Our target was an NlpC/P60 domain-containing protein from an Actinomycetota bacterium. The site was a patch made mostly of loops, with contributions from helix and strand.

The target sequence: MISLVVAGTPAMADSELGVGTEIGASWAPGRLILVSRSEPTMRPIGVSHSPAKAVKYLMELADAKAGGYLGHCLKLADDAYMPKGPRVGSALEQWHRAKDAGVAHPKDPDPPVGAQMFWDPGHYAGHIATYVGDGRAVTNMPDGSVKAIKWRSMNDWGPYLGWASPYYK

The starting minibinder, 66 residues long: QEFLKEFSPEEQLFVRYRVKYFYNKHVKGKGLTEEEFLEEFLKKLPGFNTPKVVKLIKYYIKEVKQ

Predicted starting complex, target first:
């Protein structure tokens, strides 16, 4: 039996990255305490749609092969959430805002459904897609259509930055 | 470049930077022809294979090769 004593650490602020890998502290004799690091990983702020509703919105657009989002990947991701709070001017700004707010998960390959996922193709605007499950994310395509694609294929579009909880504050 | 007028600035940047990244990641230093580059690009990047987008990809392939 492994005893871990440390109860207080996971409530500190900073452990979102690598949350699944616990650093269990290791002082207490006698009892294994499996410290929960289940900070909610996905808590949208300033939105009108839940993640489920945002995903439904996006999947309906993808099923219809909707147009109108060419060059506007952030607008597509924003519209899925119907933000009550302010929108920013580019996908990279949205990524940076999420990082500053502590809700970004750099390079984490395991997004929850509804997460906003980000790439840096070498252009200041960046790229954003929304994770819809089963290894797929919805984004705008260069032919103008909205599609659900295997999200890892976008790693050939540019370096993957990570995912973030939608944040509009 | 007159045909670039068929494309919005957003379309141009969308394609330009994906071609540039793809060149640096998969093509640079491998001696591929432009046709081989295009073939590899379209194989790996879904949704780029419409005639309009392919014209733009070909333009930017020339740009990154010189």
């Amino acid at each position: 039996m492994i005893s871990l004593v440390v109860a207080g650490t996971p409530a500190m602020a900073d452990s979102e990255l690598g949350v699944g890998t616990e650093i269990g502290a290791s002082w207490a004799p006698g009892r294994l305490i499996l410290v929960s690091r289940s900070e909610p990983t996905m808590r949208p702020i300033g939105v009108s749609h839940s993640p489920a509703k945002a995903v439904k919105y996006l999947m309906e657009l993808a099923d219809a092969k909707a147009g109108g989002y060419l060059g506007h990947c952030l607008k597509l991701a924003d519209d899925a959430y119907m933000p009550k709070g302010p929108r920013v001017g580019s996908a990279l700004e949205q990524w940076h805002r999420a990082k500053d707010a502590g809700v970004a998960h750099p390079k984490d390959p395991d997004p929850p459904v509804g997460a906003q996922m980000f790439w840096d193709p070498g252009h200041y605007a960046g790229h954003i897609a929304t994770y819809v499950g089963d290894g797929r994310a919805v984004t705008n395509m260069p032919d103008g259509s909205v599609k659900a694609i295997k999200w890892r294929s976008m790693n050939d579009w540019g370096p993957y930055l990570g995912w973030a909880s939608p944040y509009y504050k | 470049q007159e045909f670039l007028k068929e494309f919005s600035p957003e379309e141009q940047l969308f394609v330009r930077y994906r071609v540039k990244y793809f060149y640096n990641k998969h093509v640079k230093g491998k001696g591929l022809t432009e046709e081989e580059f295009l073939e590899e690009f379209l194989k790996k990047l879904p949704g780029f294979n419409t005639p309009k987008v392919v014209k733009l990809i070909k333009y930017y392939i020339k740009e990154v090769k010189q």

The site included the target's Pro121, Gly122 and His123 in one loop, Pro142 in another, His127 on a strand, and the helical Asp156 and Trp157. Every residue we meet numbered 70 or higher is the target's. All structures and binding effects here were computed, and none was measured. Each mutant was made from the best design so far, the working design, and compared with it.

## Mutant 1: Y17N

Tyr17, in the binder's second helix, rested against the target's Pro121, Gly122 and His123. Y17N was likely a setback for predicted binding. The mutant could not be placed reliably, perhaps because asparagine is too short to cover that loop.

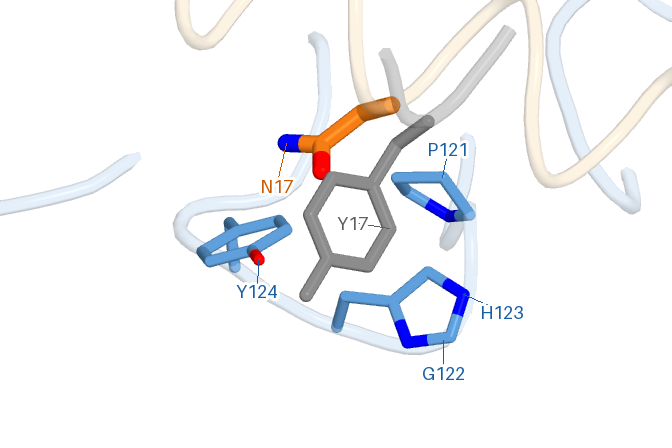
Y17N, with the old side chain gray, the new one orange, and target residues Pro121 to Tyr124 blue. Each close-up shows one of several predicted models, with close polar atoms joined by dashes; the discussion ignores those that don't recur across predictions.

## Mutant 2: Y17E

Y17E exchanged the same loop-covering ring for glutamate. The modelled interface was plausibly less stable, and its geometry was uncertain. A charged group is probably a poor substitute for a flat ring against proline and glycine.

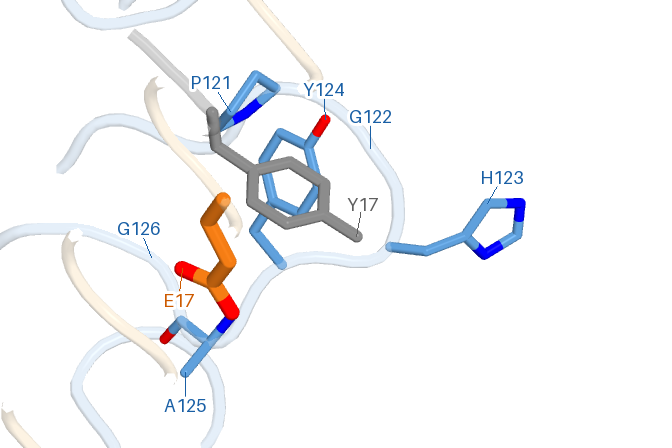
Y17E beside target residues Pro121 to Gly126.

## Mutant 3: L13E

Leu13, a turn earlier in the binder's helix, touched the target's His123. With L13E swapped in, the design ended up a weaker binder by prediction. No dependable contacts emerged, but the histidine may prefer a nonpolar neighbour here.

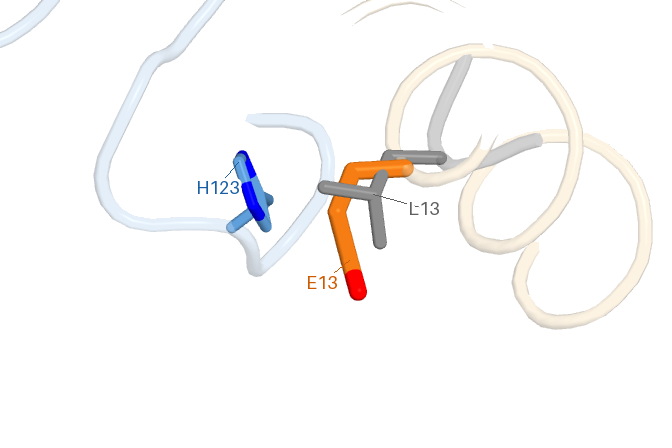
L13E beside target His123.

## Mutant 4: R18I

R18I replaced a second-helix arginine that lay against the target's Pro121 and Trp157 and hydrogen-bonded to His127. The computed call was weakened binding relative to the working design. The arrangement was unresolved, though isoleucine's short, nonpolar side chain could not supply that hydrogen bond.

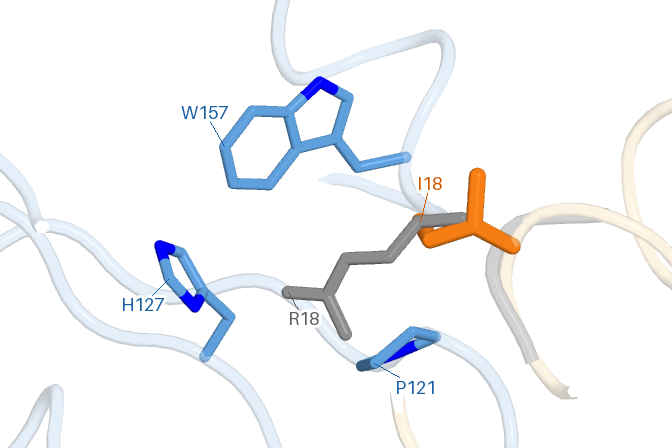
R18I laid onto the earlier design's pose, with target Pro121, His127 and Trp157.

## Mutant 5: Y17M

Y17M put a flexible, nonpolar chain where the binder's tyrosine met Pro121, Gly122 and His123. The predicted outcome was a loss of affinity. There was no trustworthy structure to inspect, but hydrophobicity alone apparently could not replace the ring.

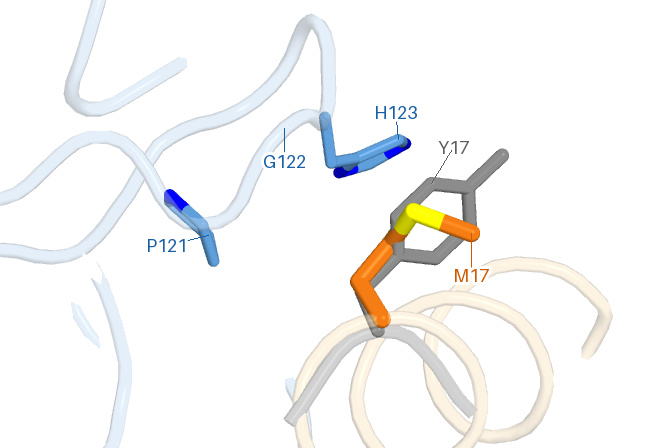
Y17M with target Pro121, Gly122 and His123.

## Mutant 6: V53I

Val53, in the binder's fourth helix, touched the target's Pro142. Where V53I was made, predicted affinity climbed sharply. Isoleucine met the same proline, so no new partner explained the gain, although its extra carbon may have filled the space more snugly. V53I joined the working design.

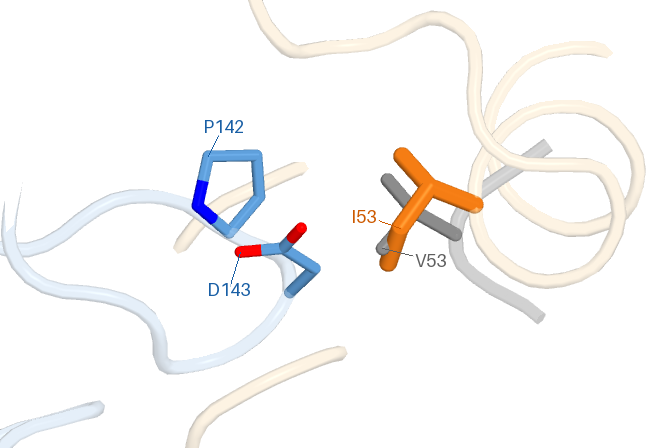
V53I with target Pro142 and Asp143.

## Mutant 7: F14W

Phe14, in the binder's second helix, now sat among the target's Leu70, His127, Met141, Pro142 and Trp157. F14W was likely a major setback for predicted binding. The complex was poorly defined, possibly because the larger ring crowded those neighbours.

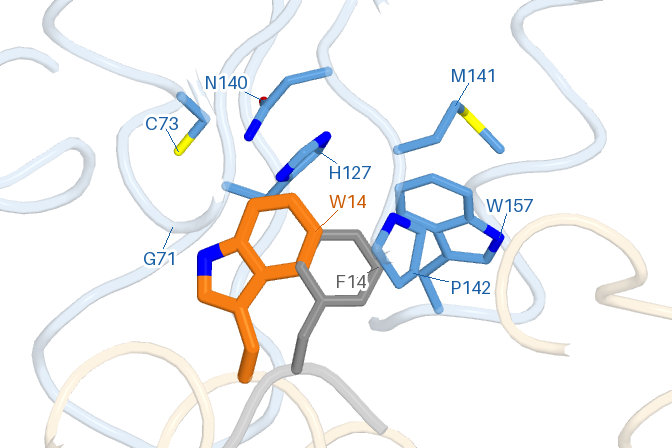
F14W with target residues including His127, Met141, Pro142 and Trp157.

## Mutant 8: Y17N

Y17N returned with Ile53 in place, the binder's tyrosine still covering Pro121, Gly122 and His123. The modelled interface was plausibly far less stable. Placement was again unreliable, suggesting that the gain at position 53 could not make up for the missing ring.

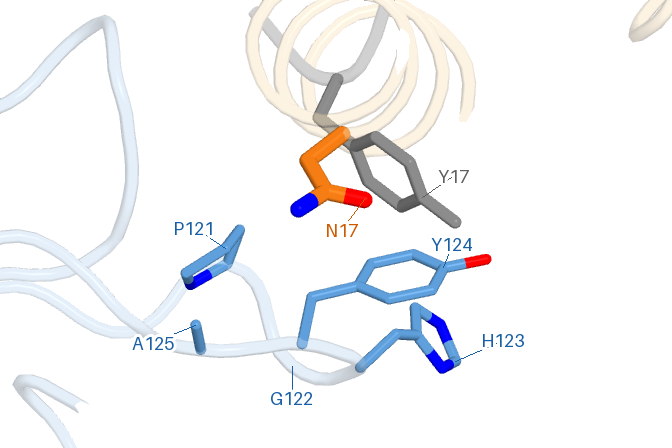
Y17N with target residues Pro121 to Ala125.

## Mutant 9: F14L

F14L put a smaller side chain where the binder's phenylalanine met Leu70, His127, Met141, Pro142 and Trp157. The swap left a much weaker predicted binder, with no settled position on the target. Since tryptophan had also lost, phenylalanine's particular size and shape probably mattered.

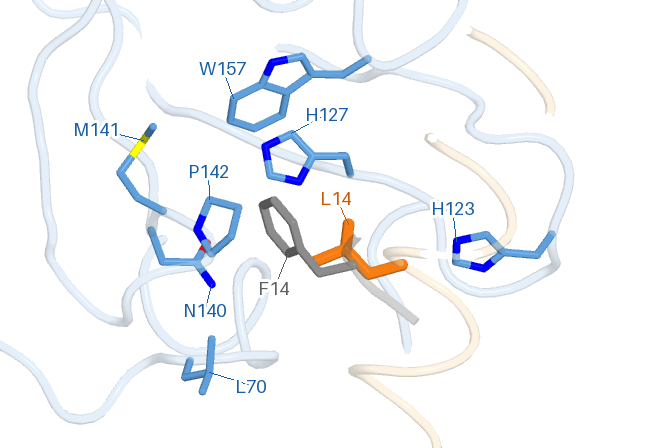
F14L with target residues including Leu70, His127, Pro142 and Trp157.

## Mutant 10: Y21L

The binder's Tyr21, also in the second helix, lay along the target's Asp156, Trp157, Gly158 and Pro159. For Y21L, computed binding was greatly weakened relative to the working design. Its contacts were uncertain, but leucine presumably could not span that stretch as a broad ring did.

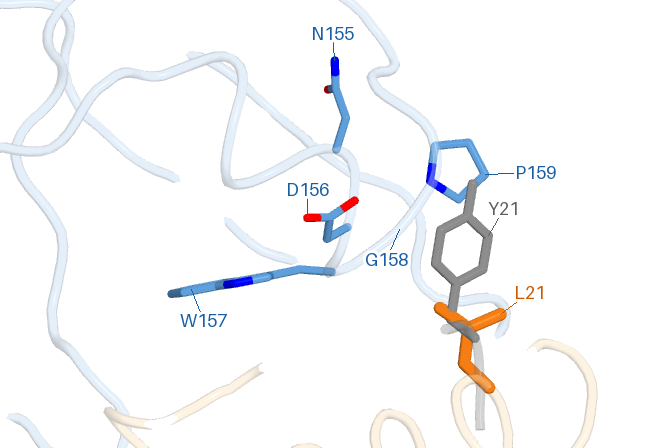
Y21L with target residues Asn155 to Pro159.

## Mutant 11: R18M

R18M kept a long chain where the binder's arginine touched Pro121 and Trp157, but removed the group that bonded to His127. The prediction was a large loss of affinity, without a credible bound arrangement. As with isoleucine, nonpolar contact alone seemed insufficient.

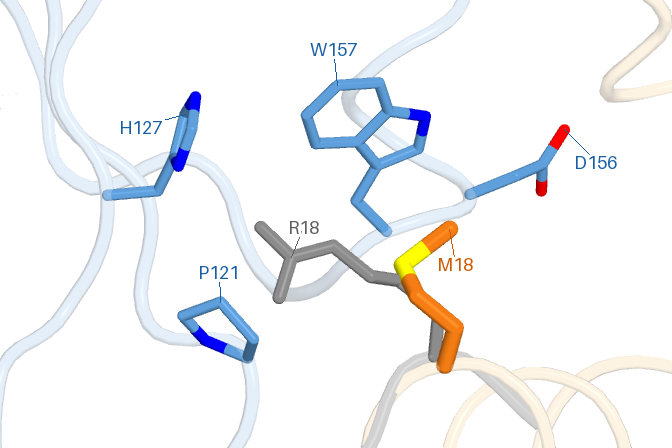
R18M laid onto the earlier design's pose, with target Pro121, His127, Asp156 and Trp157.

## Mutant 12: K25Y

Lys25, in the binder's second helix, formed a salt bridge with the target's Asp156 and a hydrogen bond to the Asn155 backbone. With K25Y, expected affinity fell steeply. The tyrosine's contacts could not be established, but losing the charge pair was a likely cause.

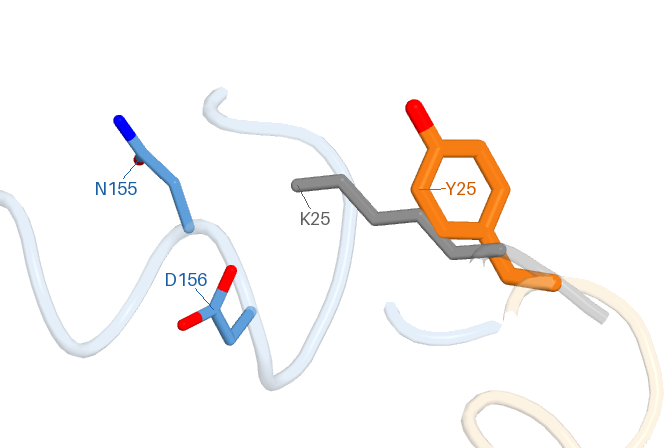
K25Y with target Asn155 and Asp156.

## Mutant 13: G47M

Gly47, in a binder loop, only grazed the target's Met141 and Pro142. G47M was likely a large improvement in predicted binding. Methionine settled against both residues and Trp157, probably burying nonpolar surface that glycine had left open.

Elsewhere, the binder's Phe14 lost contact with His127 and Met141, and its Pro46 with Ser153, but the new packing apparently outweighed that cost. The working design now carried G47M+V53I.

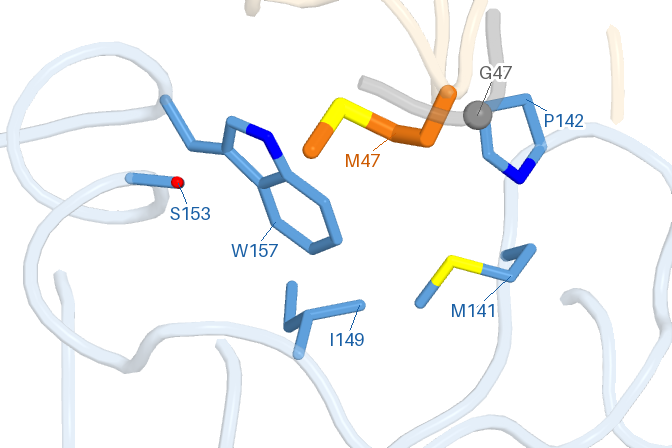
G47M with target Met141, Pro142, Ile149, Ser153 and Trp157.

## Mutant 14: F14W

F14W was repeated with the binder's Phe14 now touching Leu70, Pro142 and Trp157. The computed interface was plausibly much less stable. No clear binding mode appeared, and the larger ring may still have lacked room.

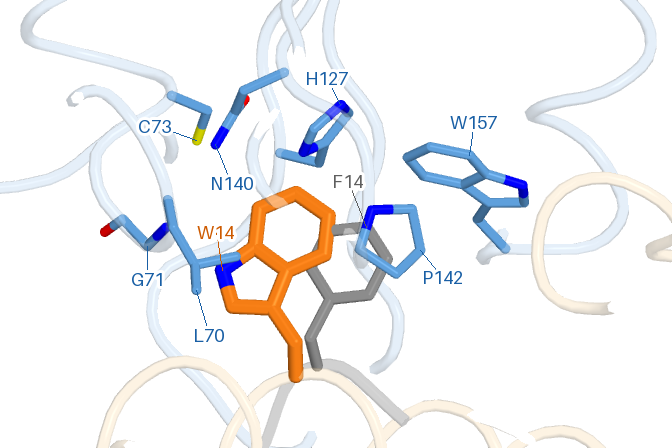
F14W with target residues including Leu70, Pro142 and Trp157.

## Mutant 15: F22H

Phe22, in the binder's second helix, just brushed the target's Asp156. Swapping in F22H gave a far weaker binder by prediction. The complex was unresolved, and so slight a contact did not explain the loss. Phenylalanine may instead have supported the binder's own fold.

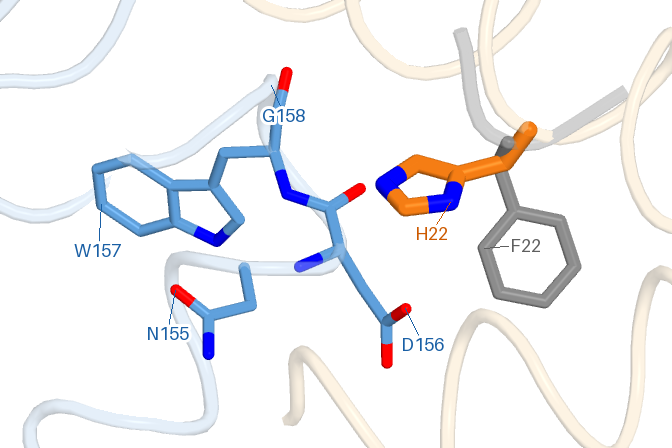
F22H laid onto the earlier design's pose, with target residues Asn155 to Gly158.

## Mutant 16: Y17A

Y17A trimmed the binder's tyrosine, now resting on Gly122 and His123, to a methyl group. The computed call was sharply weakened binding, with the binder's position left in doubt. Like asparagine, glutamate and methionine, alanine lacked the ring this loop seemed to favor.

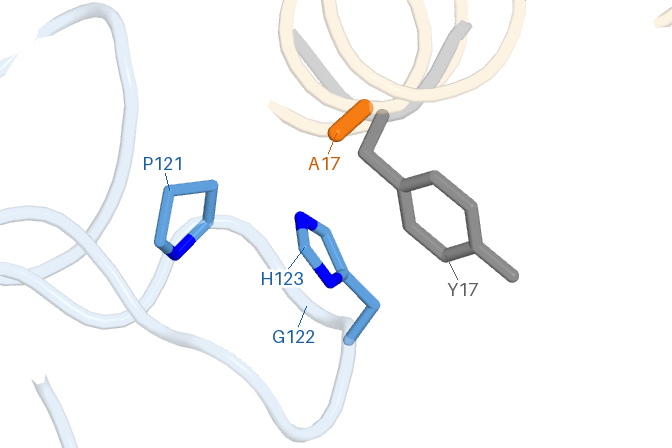
Y17A laid onto the earlier design's pose, with target Pro121, Gly122 and His123.

## Mutant 17: R18K

R18K preserved the positive charge where the binder's arginine met Pro121 and Trp157 and bonded to His127. The predicted outcome was a heavy loss of affinity. Lysine's contacts could not be trusted, but all three substitutions here pointed to arginine's reach and flat, hydrogen-bonding tip.

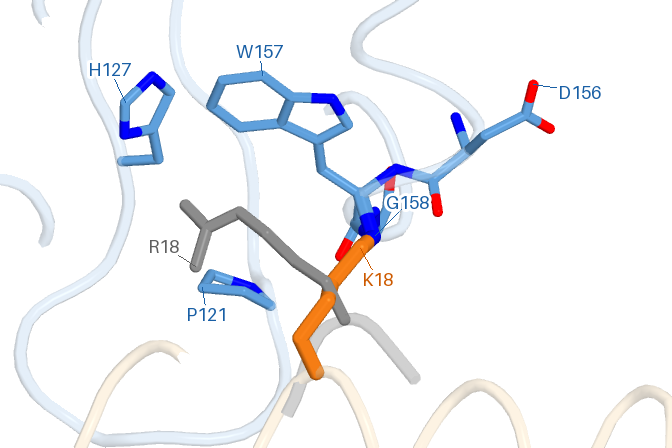
R18K with target residues including Pro121, His127 and Trp157.

## Mutant 18: K25L

K25L put a nonpolar side chain where the binder's lysine engaged Asp156 and the Asn155 backbone. Modelled affinity dropped a long way, and no convincing complex emerged. Leucine, like tyrosine, could not form the salt bridge, which probably contributed to both losses.

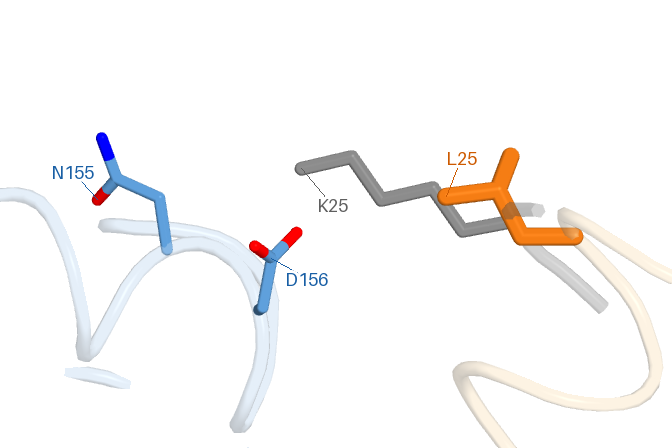
K25L laid onto the earlier design's pose, with target Asn155 and Asp156.

## Mutant 19: K44N

Lys44, in the binder's third helix, made only glancing contact with the target's Asp156. K44N was likely a severe setback for predicted binding. Placement was uncertain and the contacts offered little explanation, though the substitution may have removed longer-range attraction or unsettled the helix.

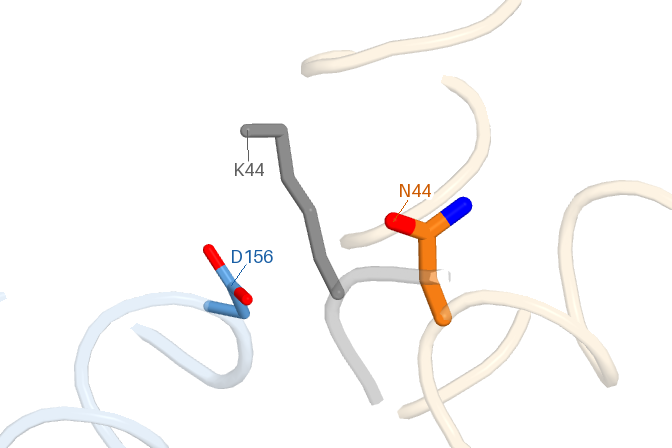
K44N beside target Asp156.

## What the predictions favored

The best design was G47M+V53I, predicted to bind far better than the start, with a confidently modelled interface.

Its sequence: QEFLKEFSPEEQLFVRYRVKYFYNKHVKGKGLTEEEFLEEFLKKLPMFNTPKIVKLIKYYIKEVKQ

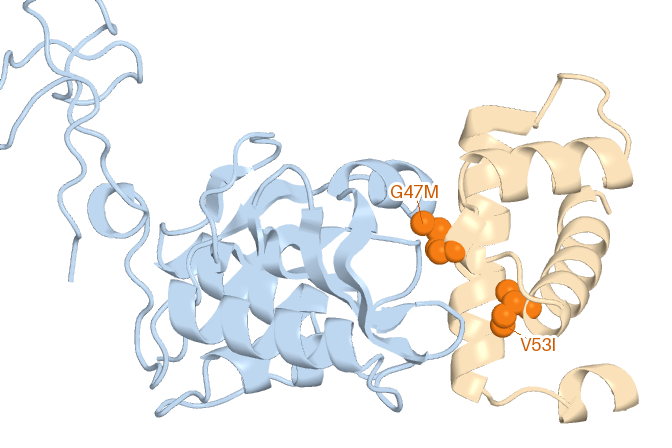
The final complex, with the target pale blue, the binder pale orange, and the substituted Met47 and Ile53 side chains as orange spheres.

So what did this target want? The predictions favored a second helix carrying Phe14 against the target's Leu70, Pro142 and Trp157, Tyr17 over Gly122 and His123, and Tyr21 along Asp156 to Pro159. They also favored two polar anchors on that helix, Arg18 for His127 and Lys25 for Asp156 and the Asn155 backbone. Both gains came from larger nonpolar side chains near the target's Pro142, at binder positions 47 and 53.

The substitutions to avoid, by these predictions, were those that removed the aromatic rings, enlarged Phe14, put an acid at position 13 or replaced either anchor, even with lysine standing in for arginine. Light contact did not mean a position was free to change: the binder's Gly47 had room to improve, but its Phe22 and Lys44 were favored over the replacements tried.